# Fitting a nanobody to an IS200/IS605 transposase

The binder covers a surface made mostly of loops on a bacterial IS200/IS605 family transposase, where aromatic and aliphatic side chains lie among charged ones. Every structure and binding outcome here comes from computation, not experiment.

Target sequence: MRKPYTQLFVHLVWATWDRLPLLDHALRPRVYRCIQAEAFKVGCEVGAIGGIEDHVHVLARCSPAVSVSNLVKQIKGSSSRMVQRELRPGEFFKWQGSYGAFSIAETNIQAVRRYIRRQEEHHRTGRLNATLERTVIDD

Starting nanobody: QLQLVESGGGLVQAGGSMRLSCAASGSIIGKLMGWHRQAPGKQRELVAAIHNESILYDDSVKGRFTISRDNTKNTVYLQMNSLKVEDTAVYYCARLRVGDNGETYWGQGTQVTVSS

In silico complex, binder last:
Amino acid sequence: MRKPYTQLFVHLVWATWDRLPLLDHALRPRVYRCIQAEAFKVGCEVGAIGGIEDHVHVLARCSPAVSVSNLVKQIKGSSSRMVQRELRPGEFFKWQGSYGAFSIAETNIQAVRRYIRRQEEHHRTGRLNATLERTVIDD
Amino acid sequence: QLQLVESGGGLVQAGGSMRLSCAASGSIIGKLMGWHRQAPGKQRELVAAIHNESILYDDSVKGRFTISRDNTKNTVYLQMNSLKVEDTAVYYCARLRVGDNGETYWGQGTQVTVSS
């Protein structure tokens, strides 16, 4: 059976619970690697991950068989379990219950990738993309 | 040094209610405060947490337990209703994510025993 040709990209964003600064510099690379590995297992390839201490952005190319909700459930669930059980046992760590997800046109991929890679700069300077930072309805 | 002192534990029949208190030696305004419990032979687990107006409950206690605070008394409460035998544990008050290292400061704990 031939695989279809697809270019399906999604930008995902979600925060820590109550936007607490739970993602310190030592923790972030380990969390990002977990997210990338878990996304691959469910049929998505991560093209960029970034964030600061209180949220994460992911740009992913996904198989047409993958639901966005299942992808998010797996990467948030697995990364939370890894932090709680392996990296920081006995410490508080929790993701928010919601997330933002946005389809990304192929022509915009490089701009989105750059935005994700420069998260500390964007949040330090206030040069934010309000759409890509949204994790809840009716803000 | 921050001190957390729990009180209000004891023996209660299944279906009953109990209120725990945690007096802090300093201000709890803006602090992440929580209640954890440790049953015999199990690891300590989060029961509830409060930060400003945001509250989090473990699924096993949602709808039965209520965390609250009184900032003027520097006190955190845990109201426990519809208690079950499986709620039997030592309950610890905690100040969470303290300092650059994200440390937890624990109280000494108070025993809650639910009899059938």

Numbering is sequential along each chain and follows no antibody scheme. At the start, the nanobody's CDR2 loop meets target Trp17 and Asp18, while its Leu32, Leu46, Leu56 and Leu96 gather around target Phe92. Each round makes replacements in the baseline, the best nanobody so far, and is judged against it.

## Round 1

Problem: Would tyrosine in place of Ser54 and glycine in place of Leu56 hurt how this binder sticks to the target?

Solution: Yes, they are predicted to hurt badly. In the baseline, Ser54 hydrogen-bonds to target Asp18, and Leu56 rests against target Trp17, Phe92 and Lys94. The variant cannot be placed reliably. Tyrosine may crowd a small polar site, while glycine removes a hydrophobic side chain. The baseline stays.

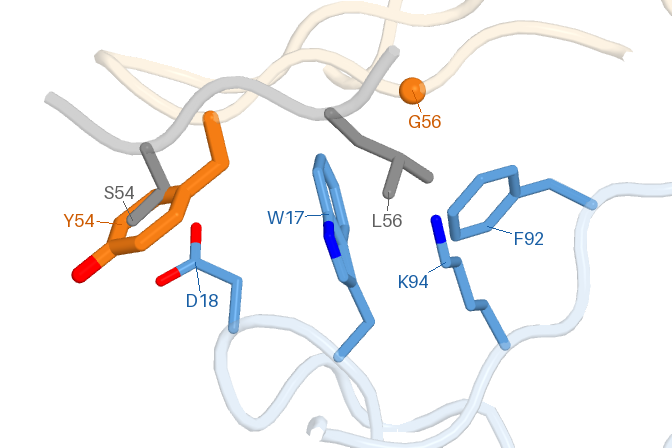
Tyrosine in place of Ser54 and glycine in place of Leu56, with old side chains gray, new ones orange, and target Trp17, Asp18, Phe92 and Lys94 blue. Throughout, dashed lines are the polar contacts of just the one model drawn; the text follows the consensus of the predictions, so the two can differ.

## Round 2

Problem: Do valines in place of Leu32 and Ile55, with alanine in place of Arg97, hurt binding?

Solution: No, they are predicted to help, and this becomes the baseline. Losing Arg97 costs a salt bridge to target Glu91 but removes a positive charge near target Arg88. Ala97 makes a backbone hydrogen bond with target Phe92, Val98 now meets target Pro21 and Leu22, and the Asp100 backbone bonds to target Asp24. Contacts at binder positions 32 and 55 are unchanged, so a resettled CDR3 may explain the gain, though no replacement is tested alone.

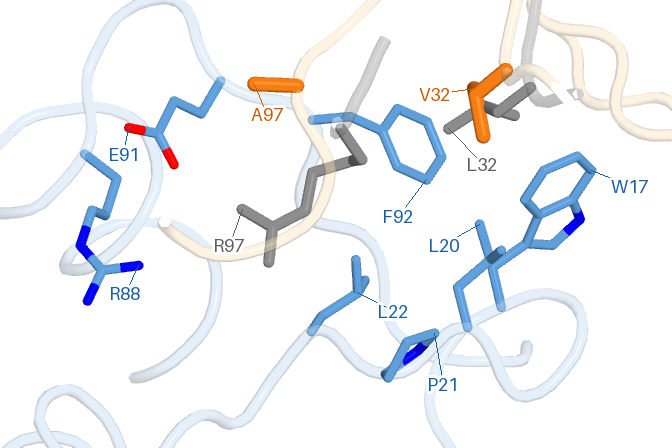
Alanine in place of Arg97 and valine in place of Leu32, with target Leu20, Arg88, Glu91 and Phe92.

## Round 3

Problem: Tighter or looser binding with threonine in place of Val55 and phenylalanine in place of Leu96?

Solution: Neither, really, by prediction, so the baseline stands. Binder position 55 only grazes target Trp17 either way, and Phe96 meets target Phe92 as leucine does, suggesting that either hydrophobic side chain serves. Ala97 loses contact with target Glu91 at no evident cost.

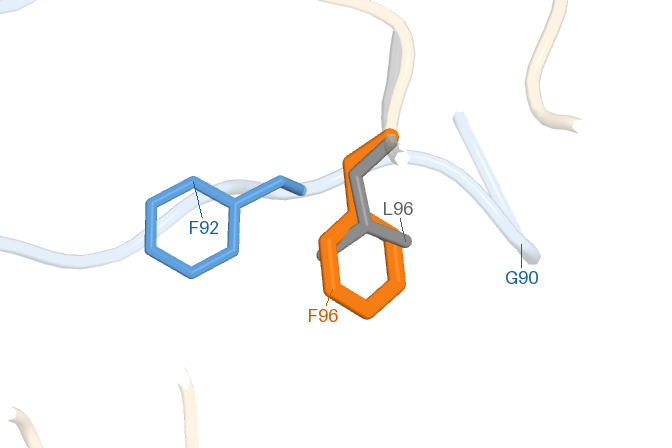
Phenylalanine in place of Leu96, with target Gly90 and Phe92.

## Round 4

Problem: Would glutamine in place of Gly99 and leucine in place of Thr104 hurt the binder's grip?

Solution: Yes, they are expected to hurt, and neither is kept. Gln99 hydrogen-bonds to the backbone of target Pro21 and Leu22, but Val98 loses its hold on those residues and Asp100 loses its backbone bond to target Asp24. Leucine also lacks the hydroxyl of Thr104, which bonds to the backbone of target Gly90. The new bonds apparently do not repay the losses.

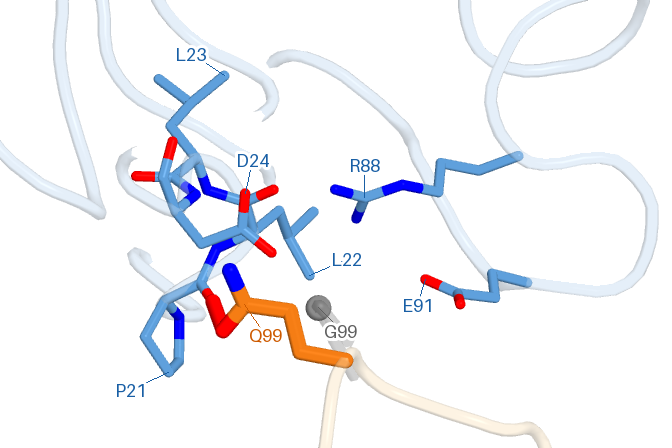
Glutamine in place of Gly99, with target Pro21, Leu22 and Asp24.

## Round 5

Problem: Do serine in place of Ile29 and threonine in place of Val55 hurt binding?

Solution: No, computed binding is essentially unchanged, and the baseline remains. Binder position 29 has no lasting target contact before or after, and position 55 still just brushes target Trp17, which may be why polar side chains are tolerated. Ala97 again parts from target Glu91.

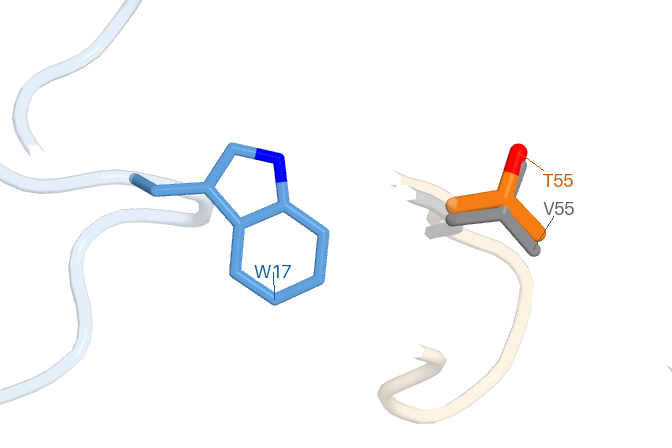
Threonine in place of Val55, with target Trp17.

## Round 6

Problem: Tighter or looser binding with tyrosines in place of Ser54 and Thr104, and glutamine in place of Asp100?

Solution: Much looser, the prediction says, so none is kept. The original residues hydrogen-bond to the target: Ser54 to Asp18, Asp100 to Asp24 and Thr104 to Gly90. No trustworthy arrangement emerges for the variant. Tyr54 also appears in the poor result of round 1, making it a suspect without proving it responsible.

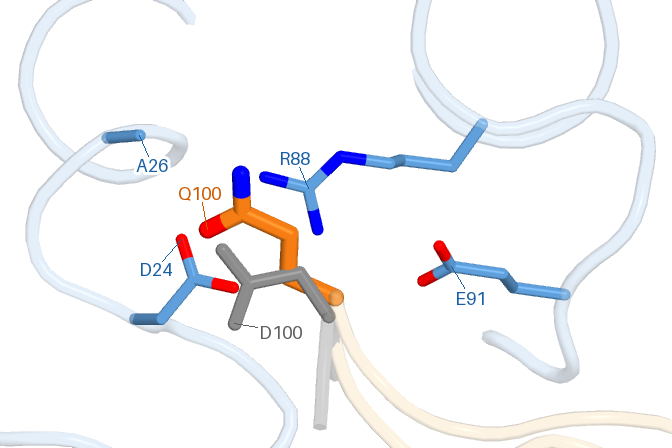
Glutamine in place of Asp100, with target Asp24, Arg88 and Glu91.

## Round 7

Problem: Would leucine in place of Val32 and tyrosine in place of Leu96 hurt how the binder sticks?

Solution: No, they are actually predicted to help, and both enter the baseline. Leu32 keeps valine's contacts with target Leu20 and Phe92, and Tyr96 stays against Phe92. Elsewhere, Ala49 reaches target Phe92, Trp106 meets target Gly90, and Gly99 forms a backbone hydrogen bond with target Pro21. Hydrogen bonds from Ala97, Asp100 and Thor104 to target Phe92, Asp24 and Gly90, respectively, disappear. A snugger enclosure of Phe92 plausibly outweighs them, but the credit belongs to the pair.

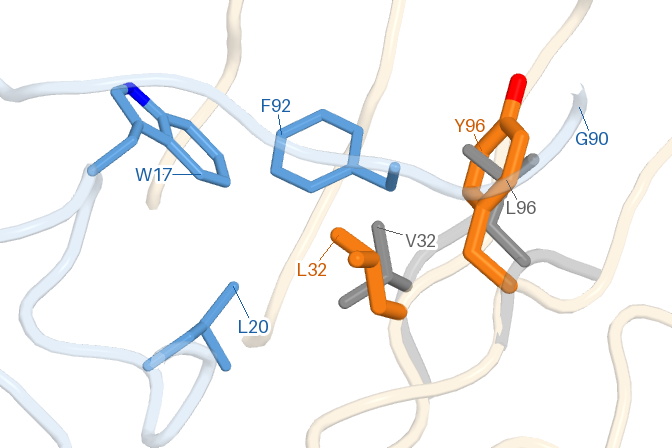
Leucine in place of Val32 and tyrosine in place of Leu96, with target Leu20, Gly90 and Phe92.

## Round 8

Problem: Do phenylalanine in place of Ala49 and proline in place of Gly99 hurt binding?

Solution: Yes, modelled binding suffers greatly, and the baseline holds. Phe49 touches target Phe92, but Leu46 and Tyr96 lose that ring and Trp106 leaves target Gly90, as though the added bulk wedges the surfaces apart. Pro99 lies against target Pro21 without glycine's backbone hydrogen bond, consistent with proline having no amide hydrogen.

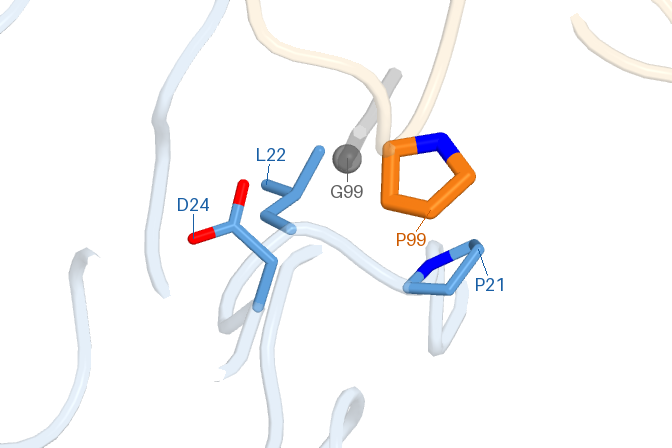
Proline in place of Gly99, with target Pro21, Leu22 and Asp24.

## Round 9

Problem: Tighter or looser binding with tyrosine in place of Leu32, leucine in place of Ala49 and methionine in place of Leu56?

Solution: Far looser, as computed, so all are dropped. Each original residue touches target Phe92, and larger or longer side chains may overfill the space around it. The variant yields no dependable structure in which to check this.

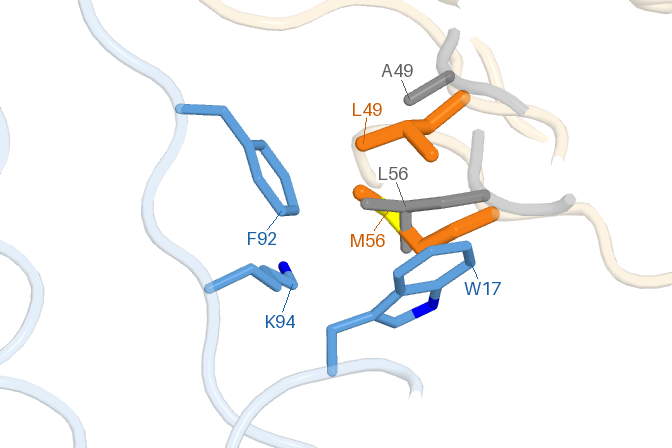
Methionine in place of Leu56 and leucine in place of Ala49, with target Trp17, Phe92 and Lys94.

## Round 10

Problem: Would valine in place of Leu32, alanine in place of Val55 and tyrosine in place of Ala97 hurt the binder's grip?

Solution: Yes, they are predicted to hurt, and the baseline stays. Val32 retains target Leu20 but loses Phe92, and the bond from Gly99 to target Pro21 goes too. Binder position 55 remains peripheral, and position 97 finds no steady partner either way. Valine's shorter reach may matter in this setting, although it does reach Phe92 in round 2.

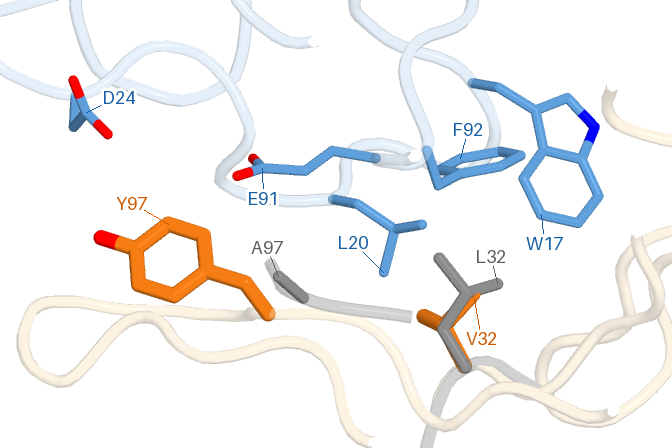
Valine in place of Leu32 and tyrosine in place of Ala97, with target Leu20, Glu91 and Phe92.

## Round 11

Problem: Do threonine in place of Ser54 and phenylalanine in place of Asp100 hurt binding?

Solution: Yes, predicted binding weakens, so neither is kept. Thr54 preserves the hydrogen bond to target Asp18 and the contact with target Trp17. Phe100 loses aspartate's contact with target Asp24, though it also removes a like-charge pairing. The cost could come from that lost contact or from threonine's extra bulk; the contacts do not settle it.

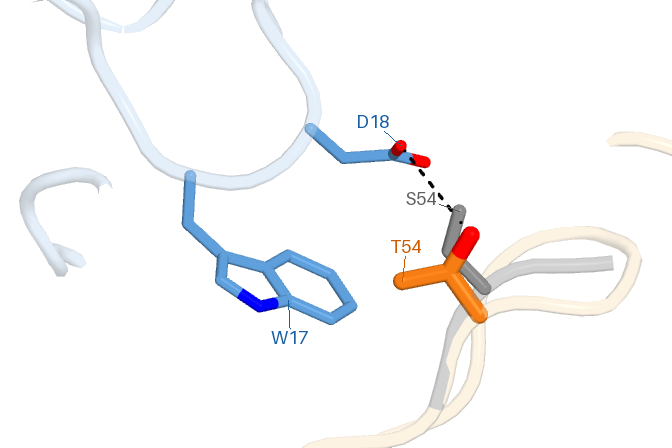
Threonine in place of Ser54, with target Trp17 and Asp18.

## Round 12

Problem: Tighter or looser binding with phenylalanine in place of Tyr96, threonine in place of Val98 and aspartate in place of Gly99?

Solution: Looser, by prediction, leaving the baseline unchanged. Phe96 still meets target Phe92, while Thr98 keeps target Pro21 but loses Leu20. Asp99 preserves the backbone bond to Pro21, yet brings negative charge close to target Asp24 and Glu53. Repulsion and reduced hydrophobic contact are both plausible causes.

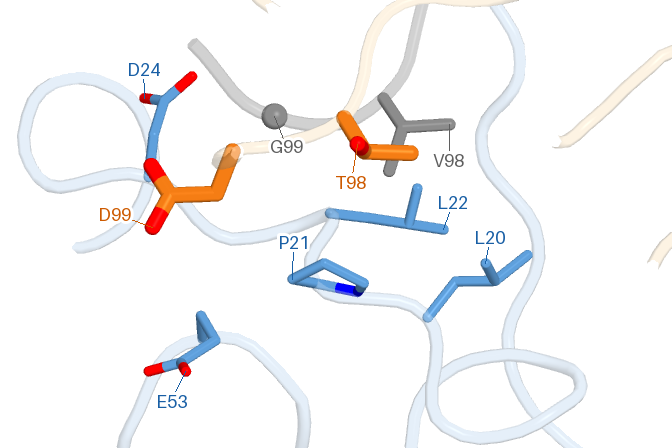
Aspartate in place of Gly99 and threonine in place of Val98, with target Leu20, Pro21, Asp24 and Glu53.

## Round 13

Problem: Would phenylalanine in place of Ala49 and leucine in place of Thr104 hurt how the binder sticks?

Solution: Yes, a large loss is predicted, and both are discarded. The variant's position on the target is uncertain. In the baseline, Thr104 only skims target Gly90 and Glu91, whereas Ala49 sits against target Phe92. Crowding at binder position 49 is the likelier cause, in line with rounds 8 and 9.

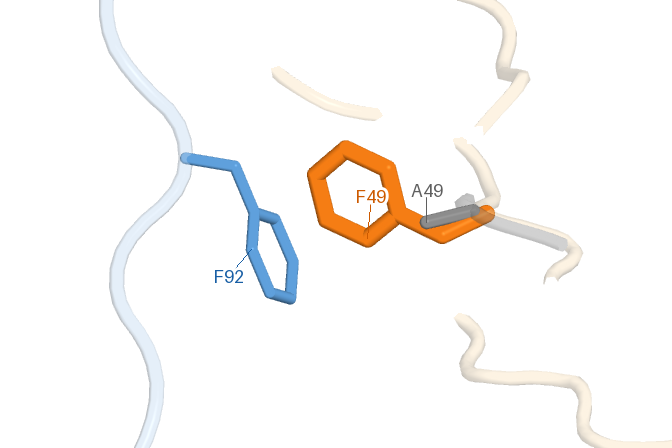
Phenylalanine in place of Ala49, with target Phe92.

## Round 14

Problem: Do arginine in place of Ala97 and lysine in place of Glu103 hurt binding?

Solution: No, they are expected to help, and both join the baseline. Where Ala97 has no steady partner, Arg97 forms a salt bridge with target Asp24, despite lying near target Arg88. In the starting design this arginine pairs with target Glu91, so its value may depend on its surroundings. Neither Glu103 nor Lys103 makes lasting target contact, though the charge reversal could contribute at a distance.

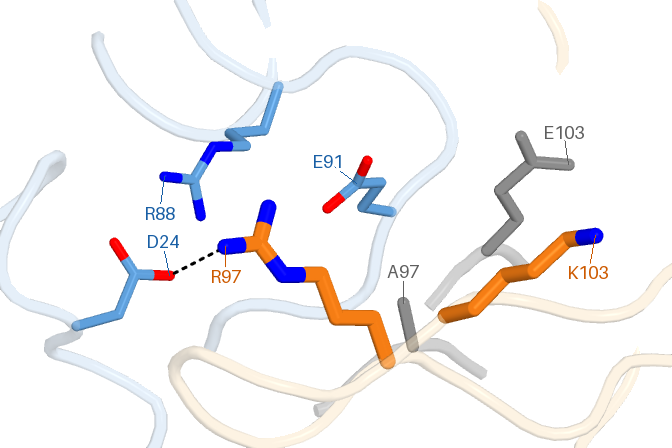
Arginine in place of Ala97 and lysine in place of Glu103, with target Asp24, Arg88 and Glu91.

## Round 15

Problem: Tighter or looser binding with glycine in place of Ser54 and isoleucine in place of Asp100?

Solution: Looser, as modelled, so the baseline stands. Gly54 loses serine's hydrogen bond to target Asp18 and most of its contact with Trp17. Asp100, although near the like-charged target Asp24, hydrogen-bonds to the side chain and backbone of target His25; Ile100 merely grazes Asp24. Gly99 also loses its bond to target Pro21. The missing hydrogen bonds probably explain the decline.

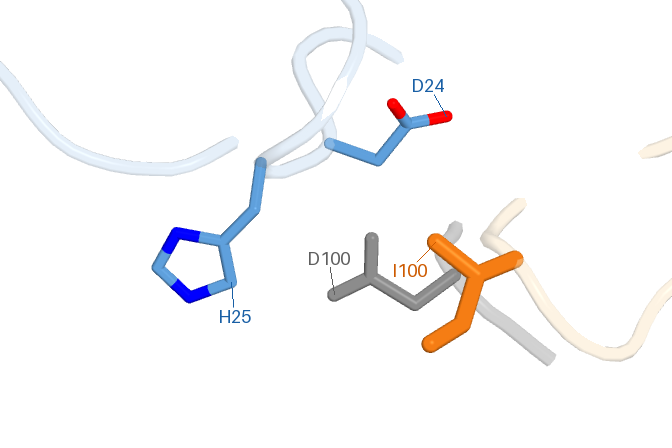
Isoleucine in place of Asp100, with target Asp24 and His25.

## Round 16

Problem: Would tryptophan in place of Ala49, methionine in place of Leu56 and tyrosine in place of Gly99 hurt the binder's grip?

Solution: Yes, they are predicted to hurt severely, and none is kept. In the baseline, Ala49 and Leu56 lie against target Phe92, and Gly99 bonds to target Pro21. No reliable complex emerges for the variant, but excess bulk would fit the earlier results at these positions.

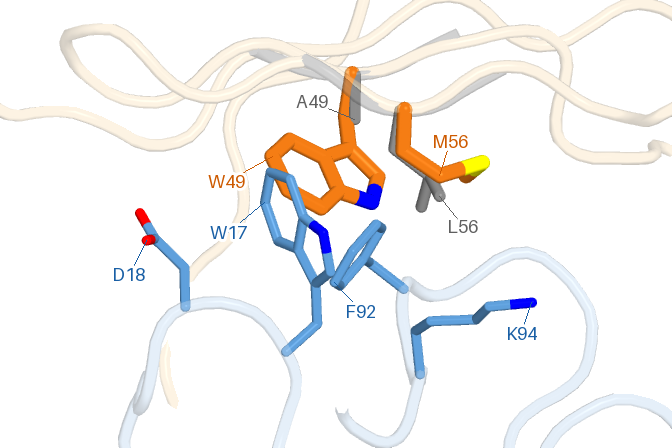
Methionine in place of Leu56 and tryptophan in place of Ala49, overlaid on the baseline's pose, with target Trp17, Asp18, Phe92 and Lys94.

## The final design

The best design is the baseline from round 14: QLQLVESGGGLVQAGGSMRLSCAASGSIIGKLMGWHRQAPGKQRELVAAIHNESVLYDDSVKGRFTISRDNTKNTVYLQMNSLKVEDTAVYYCARYRVGDNGKTYWGQGTQVTVSS

It is predicted to bind far better than the start, with a confidently modelled interface. Because Leu32 and Arg97 return, its net replacements are valine in place of Ile55, tyrosine in place of Leu96 and lysine in place of Glu103.

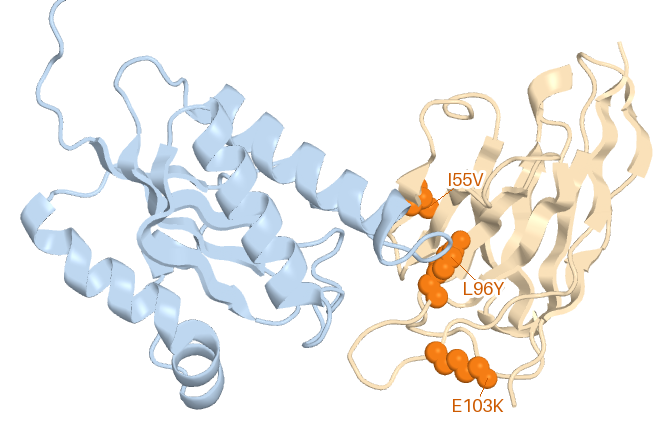
The whole final complex, with the target pale blue, the binder pale orange and side chains that differ from the start as orange spheres.

## What this target wants from a binder

The predictions favor a close hydrophobic enclosure of target Phe92, built from binder Leu32, Leu46, Ala49, Leu56 and Tyr96, with His36 and Trp106 against target Gly90. Position 49 appears to need a small side chain, since every variant that enlarges it fares far worse, though always alongside other replacements.

At target Trp17 and Asp18, they favor the hydrogen-bonding His51 and small, polar Ser54. In CDR3, they favor hydrophobic Val98 and unencumbered Gly99 beside target Pro21, positive Arg97 where it can reach target Asp24, and polar Asp100 bonding to target His25. Binder positions 29 and 55 seem tolerant of small polar side chains.

The predictions disfavor added bulk at binder positions 49 and 54, loss of the Ser54 hydroxyl, glycine or methionine at 56, larger or acidic residues at 99, and hydrophobic side chains at 100. Each preference is an inference from replacements made in combination.